The target is an olfactory protein-like protein from Bufo.

Target sequence: MLQITASILLLLFIQCQAGEVKVQDNFDTGKFMGMWYALMAASNCPMFEEMKAHMTRPIVVYTMHGKTVKTSMAFRGPEGCAQMDDIMETLAPGHYKHKSESHHFHTAKGDSELTIVHTNYNSHAMEFRRTAHPGGTCITVNLQGRNTDLPEEVKAKFIDYIQHLGLSEKDMTIFSKGEECIPK

Starting minibinder sequence: MKKYKIFVLKNKDYFVIGLIVIDKDKKEITEPFFEFYYNPEEDILLNASGEEVDLDDEDDEDYEEYEDIYKILKKVVKKLLKEYKKEKKK

Predicted complex (target, then binder):
Amino acid sequence: MLQITASILLLLFIQCQAGEVKVQDNFDTGKFMGMWYALMAASNCPMFEEMKAHMTRPIVVYTMHGKTVKTSMAFRGPEGCAQMDDIMETLAPGHYKHKSESHHFHTAKGDSELTIVHTNYNSHAMEFRRTAHPGGTCITVNLQGRNTDLPEEVKAKFIDYIQHLGLSEKDMTIFSKGEECIPK
Amino acid sequence: MKKYKIFVLKNKDYFVIGLIVIDKDKKEITEPFFEFYYNPEEDILLNASGEEVDLDDEDDEDYEEYEDIYKILKKVVKKLLKEYKKEKKK
């Protein structure tokens, strides 16, 4: 009887830790918008290792357009600046959803949800993304700054956060400084 | 015509086929990464959203725009299937 009870509690505990992602308390969408440097990231998504090897520090711009938020991410690729745009539906302030477009057989992105889990708006932000793909789901955590300098305590919080998600420093990168590509 | 870096990641049941645009005639790149999932046991190619990609469908609206990617994928998939069948015989 006690062993069954202990086993059930252990399973519930594991599920709670793995599944809880909350938006920053009292999230202010207007204060969050604008330009951020992507300074550190961690991910278990299939493409992450190869993508990070072919880009320098990205710059991301968030803009509101009615019920949607547009993200424009630009980075220095092998042969010049590249940009990726995403238009997401707002589920709640700080919580957004990308739905894949079905007419692009070979360029489609899987469904994803984006959550702004921590920010003080004028210095740093931590972004969590869950993405669906044919092999399952994967996660990416981005640590962003309004400039390129972050306090060591903020970096330490990022490392702690990704470890609680089951990621390790092997899943992580610090984006190298390079030619800045500004989103258009 | 664009140039791509092509890479393949092997998982237990499938391959991830990635393409990174590395050279182009345009000043900017709007789709710098392409990601496909190939199951050699079923001989099925999926895009990132899990939809089947028919590499022989030259009447598809996407074929004209992405003909170079269709041709690359045909070669990669053929090679992966051939290698898969050889390994399965051992």

All structures and binding outcomes described here are computed predictions rather than experimental measurements.

The first mutant carries proline in place of Lys5 and valine in place of Glu31, and it scores below the starting binder, which remains the reference. Lys5, on the binder's first strand, forms a salt bridge with target Glu50 and rests against His54. Proline does neither and generally suits strands poorly. Val31 gains loop contact with target Ala82, but the edits' effects cannot be separated.

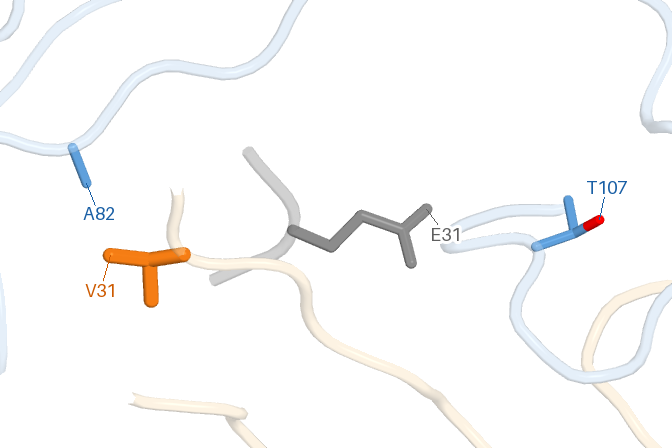
Valine in place of Glu31 near target Ala82 and Thr107, with the old side chain gray, the new one orange and target residues blue. Each close-up shows one of several predicted models, with close polar atoms joined by dashes; the text goes by what most predictions agree on, which may be fewer bonds.

Tyrosine in place of Asn11 is expected to enhance affinity, and this mutant becomes the reference. The first-strand asparagine has no lasting target contact, whereas the larger aromatic ring lies against target Pro46, His133 and Gly135, plausibly burying more surface. Binder Leu9 also reaches Pro46, and Lys12 hydrogen-bonds to the Gly135 backbone.

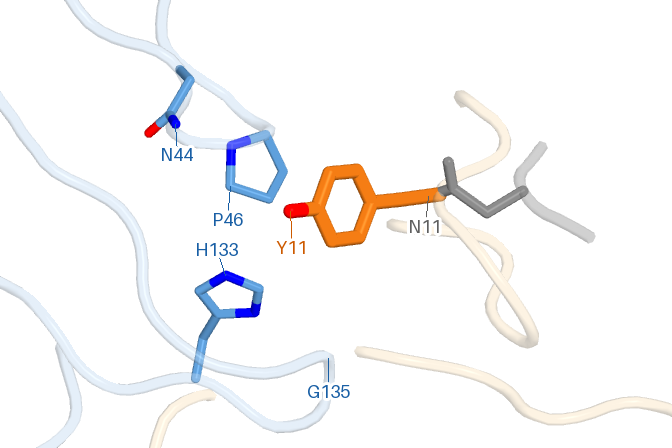
Tyrosine in place of Asn11, with target Asn44, Pro46, His133 and Gly135.

With valine in place of Leu9 and alanine in place of Glu31, predicted affinity is essentially unchanged, and the reference stays. On the first strand, valine trades target Pro46 for Met47, another nonpolar partner. Alanine forfeits Glu31's hydrogen bond to target His106, which appears dispensable here.

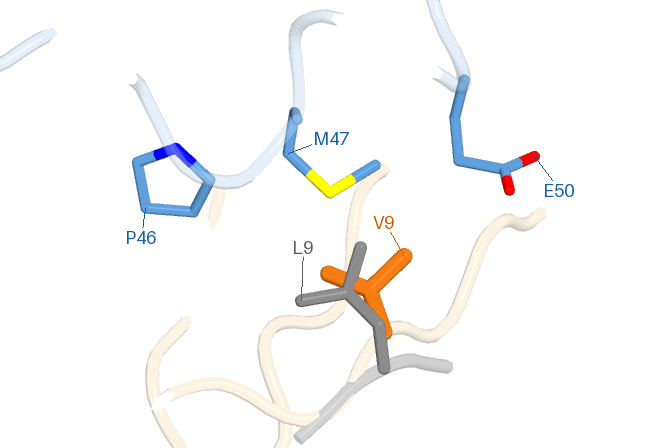
Valine in place of Leu9, with target Pro46, Met47 and Glu50.

Threonine in place of Tyr11 underperforms in silico and is dropped. The short side chain loses the ring's contacts with target Pro46, His133 and Gly135, and binder Lys12 also lets go of Gly135. Like asparagine, threonine seems too small to cover this patch.

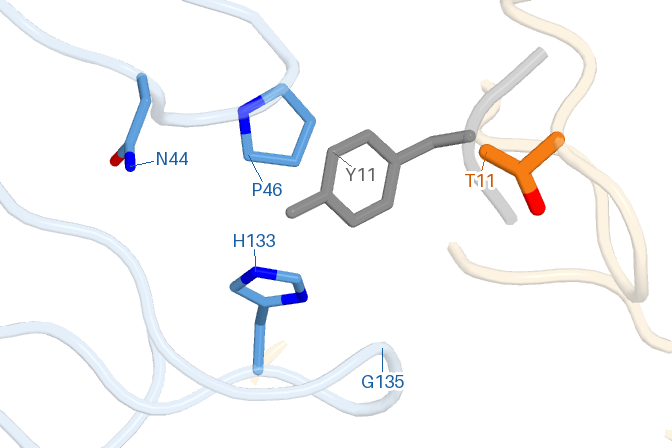
Threonine in place of Tyr11, with target Asn44, Pro46, His133 and Gly135.

Isoleucine in place of Leu9 scores level with the reference and is not kept. Both isomers touch target Pro46, suggesting that the branching of this aliphatic side chain matters little.

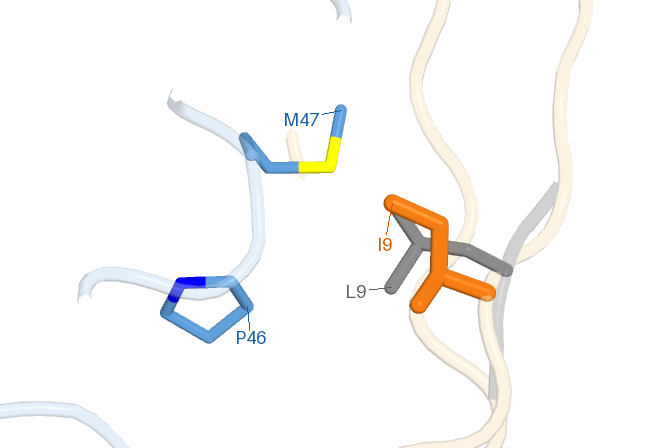
Isoleucine in place of Leu9, with target Pro46 and Met47.

A mutant with phenylalanine in place of Ile22 and tryptophan in place of Tyr37 outperforms the reference in silico and replaces it. On the second strand, isoleucine only grazes target Pro78 and Glu79, while phenylalanine settles against both. On the third, tryptophan retains tyrosine's contacts with target Pro46, His133 and Pro134 and adds Gly135. Both larger side chains plausibly cover these loops better, but neither is tested alone.

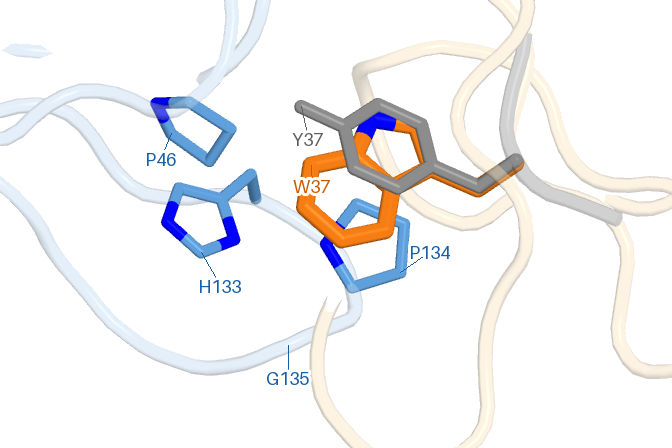
Tryptophan in place of Tyr37, with target Pro46, His133, Pro134 and Gly135.

Alanine in place of Glu31, combined with phenylalanine in place of Asp62, is expected to reduce affinity, so the reference stands. Asp62, in the binder's first helix, lies against target Phe105, whereas phenylalanine merely brushes His103 and His104. Binder Phe34 also loses target His106. Position 31 makes only glancing contacts before and after, so position 62 is the likelier cause.

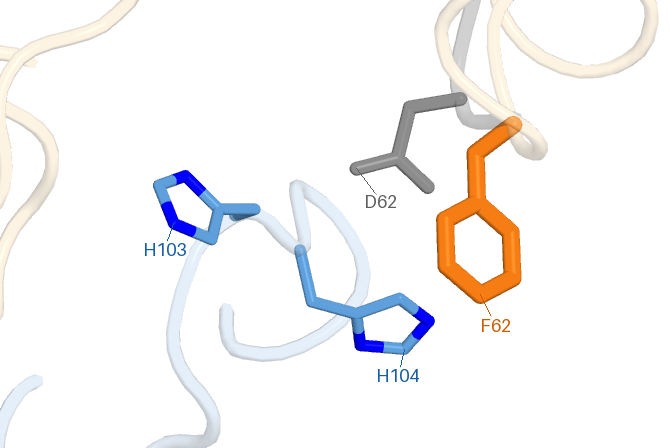
Phenylalanine in place of Asp62 near target His103 and His104, with the old binder laid onto the new pose.

Histidine in place of Phe7 and arginine in place of Lys24 leave predicted affinity about the same, and neither is retained. The first-strand histidine preserves contact with target Met47 and Glu50 and hydrogen-bonds to His54, while binder Lys5 loses its own bond to that residue, perhaps an even exchange. The loop arginine meets target Glu79 as lysine does.

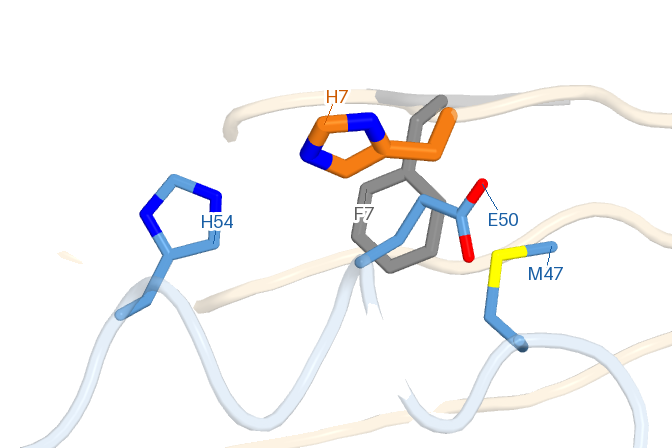
Histidine in place of Phe7, with target Met47, Glu50 and His54.

Predicted affinity decreases sharply with leucine in place of Lys5 and glycine in place of Ala48, and the mutant is discarded. Leucine still touches target His54 but cannot hydrogen-bond to it. Ala48 skims the target around Ala108 and Pro134, while the more flexible glycine forms a backbone hydrogen bond with Gly110. The binder shifts, and its Ile29 loses target Ala82 and a backbone bond to Gln83. This displacement may explain the decline, though either edit could cause it.

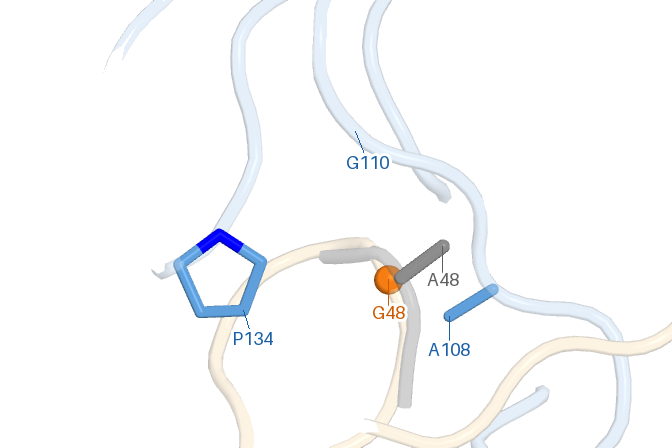
Glycine in place of Ala48, with target Ala108, Gly110 and Pro134.

Histidine in place of Glu51 scores on a par with the reference, which is kept. The loop glutamate lightly touches target Ser102, His103 and His104. Histidine sits against Ser102 and hydrogen-bonds to its backbone, with no evident benefit.

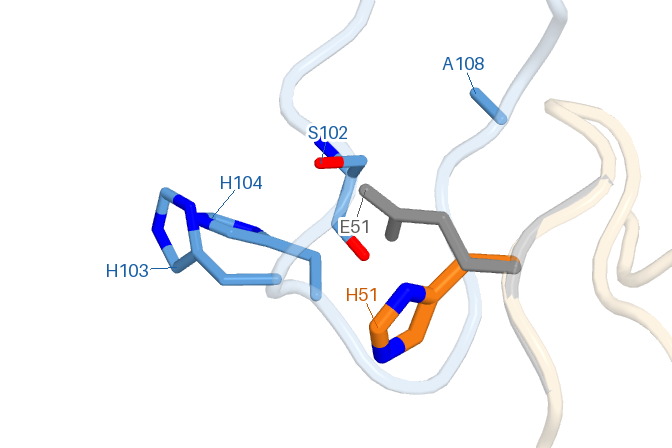
Histidine in place of Glu51, with target Ser102, His103, His104 and Ala108.

The mutant with leucine in place of Phe7 and valine in place of Ile20 scores below the reference and is set aside. Leucine maintains contact with target Met47 and Glu50, but the shorter valine, on the second strand, no longer reaches His54. Binder Phe33 also gives up target Met55, Phe75 and Met84 while gaining Met47. Thinner hydrophobic packing is a plausible cause, attributable to neither edit alone.

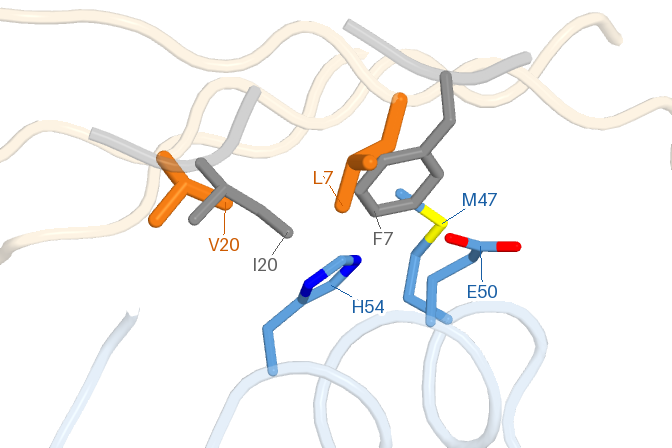
Leucine in place of Phe7 and valine in place of Ile20, with target Met47, Glu50 and His54.

Aspartate in place of Lys24 has no clear effect on predicted affinity and is not adopted. Contact with target Glu79 disappears and the charge reverses, so this loop contact probably contributes little.

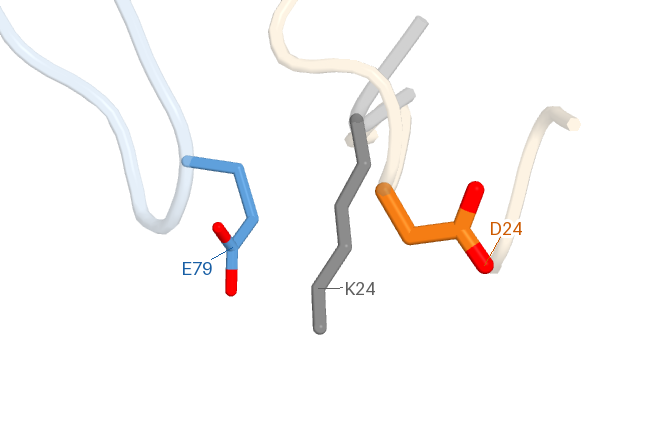
Aspartate in place of Lys24, with target Glu79.

Glutamate in place of Asp62 is expected to reduce affinity substantially, and the reference holds. The charge is the same, but the longer side chain leaves target Phe105 and hydrogen-bonds to His104. Farther away, binder Val16, Pro32 and Trp37 lose target Met47, Ala82 and Gly135, respectively. Since phenylalanine here also misses Phe105, the site may have room only for a short residue.

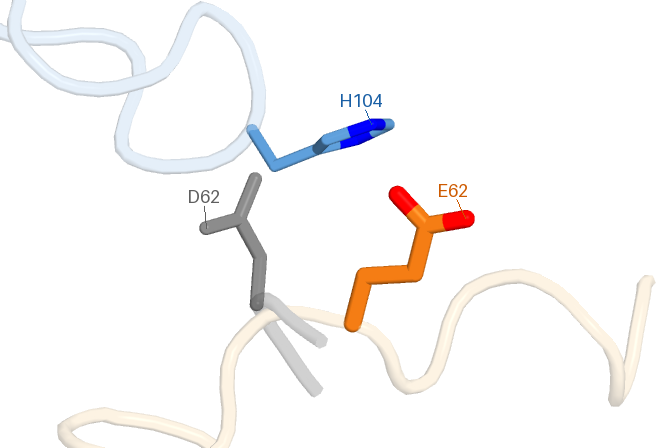
Glutamate in place of Asp62 near target His104, with the old binder laid onto the new pose.

Methionine in place of Phe7 with proline in place of Asp60 performs much like the reference in silico and is not carried forward. Methionine meets target Met47 and Glu50 as phenylalanine does, suggesting that a ring is unnecessary. Loop position 60 stays clear of the target. Binder Phe33 loses target Met55 and Phe75 without net cost.

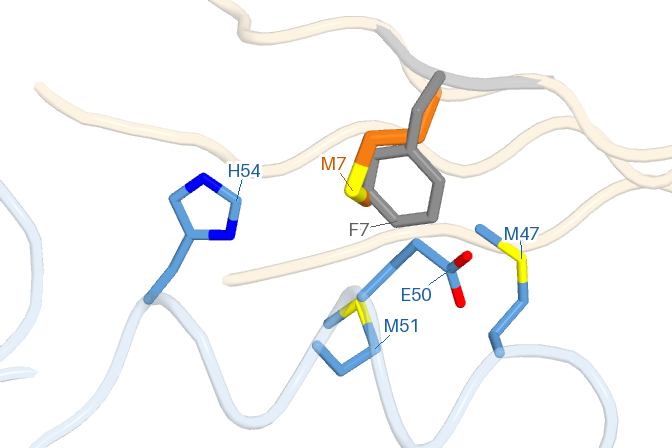
Methionine in place of Phe7, with target Met47, Glu50, Met51 and His54.

With tyrosine in place of Ile20, predicted affinity decreases, leaving the reference unchanged. Tyrosine fails to keep isoleucine's contact with target His54, and binder Lys5 loses its hydrogen bond there. New bonds from binder Glu51 to target Ser102 and His103 apparently do not compensate. Together with the valine mutant, this suggests that position 20 needs a close match in size.

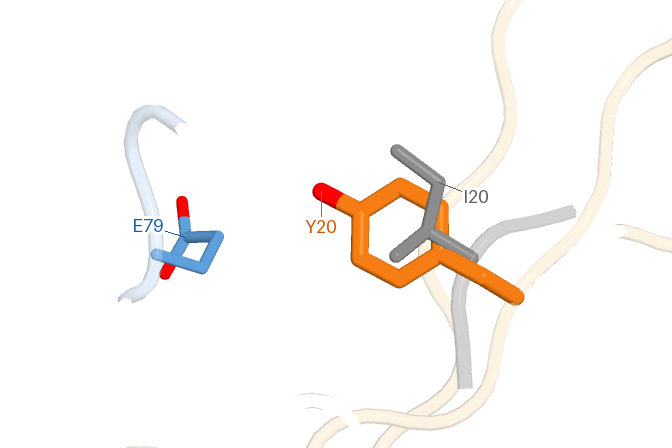
Tyrosine in place of Ile20 near target Glu79, with the old binder laid onto the new pose.

Arginine in place of Val53 and alanine in place of Tyr70 together score about even with the reference and are not kept. Both positions, in a loop and the first helix respectively, remain against target Phe105. Arginine adds a hydrogen bond to the His104 backbone and binder Leu55 joins the packing, possibly offsetting the lost ring.

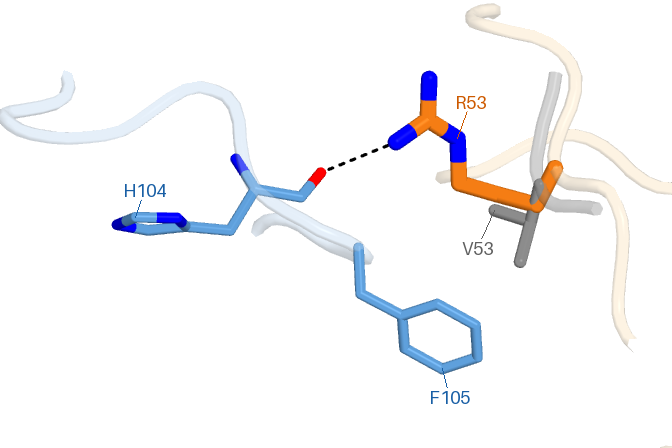
Arginine in place of Val53, with target His104 and Phe105.

Serine in place of Tyr14 makes little difference to predicted affinity, so tyrosine stays. This second-strand edit removes contacts with target Pro134 and Gly135, perhaps tolerably because binder Tyr11 and Trp37 cover the same loop.

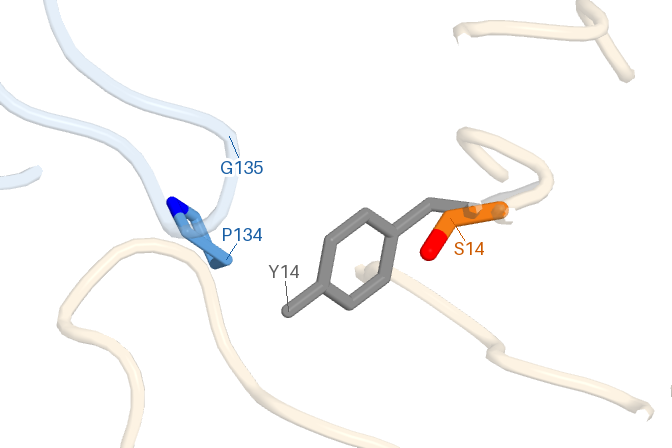
Serine in place of Tyr14, with target Pro134 and Gly135.

Phenylalanine in place of Tyr70 matches the reference in silico and is not retained. Either ring rests on target Phe105, so the hydroxyl seems unimportant.

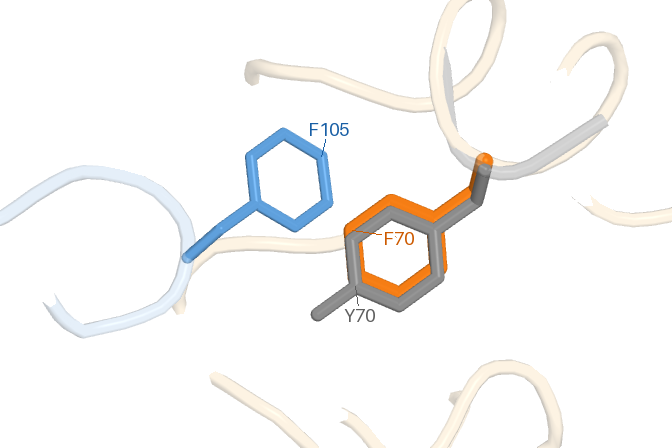
Phenylalanine in place of Tyr70, with target Phe105.

The best design overall has tyrosine in place of Asn11, phenylalanine in place of Ile22 and tryptophan in place of Tyr37. It scores far above the starting binder, with a confidently predicted interface.

Final sequence: MKKYKIFVLKYKDYFVIGLIVFDKDKKEITEPFFEFWYNPEEDILLNASGEEVDLDDEDDEDYEEYEDIYKILKKVVKKLLKEYKKEKKK

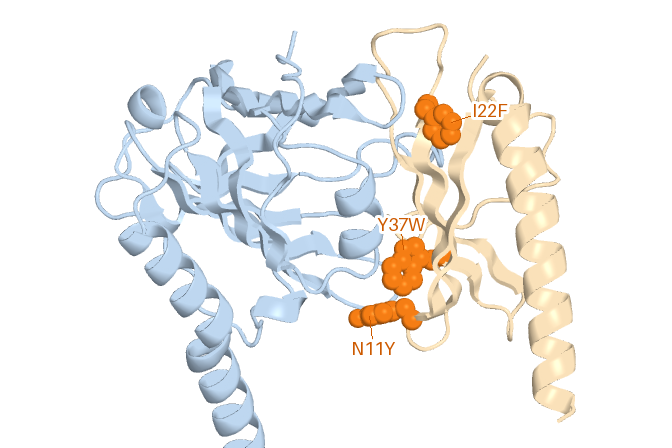
The final complex, with the target pale blue, the binder pale orange and side chains that differ from the start as orange spheres.

The predictions favor broad aromatic coverage of this target's loops. The clearest case is binder Tyr11 against target Pro46, His133 and Gly135, with Trp37 nearby and Phe22 on target Pro78 and Glu79 supported as a pair. Along the target helix, they favor keeping Ile20 and probably Lys5 against His54, and near target Phe105 they favor the short Asp62. Binder Pro32 and Phe33 supply nonpolar packing around target Phe75 and Met84, and Ile29 pairs with the backbone of target Cys81 and Gln83, although none of these three is edited. Binder positions 7, 9, 14, 24, 51 and 70 appear more permissive, and added hydrogen bonds bring no clear gain. The models argue against small polar residues at 11, tyrosine and possibly valine at 20, longer side chains at 62, and edits that displace the binder from its backbone pairing with the target.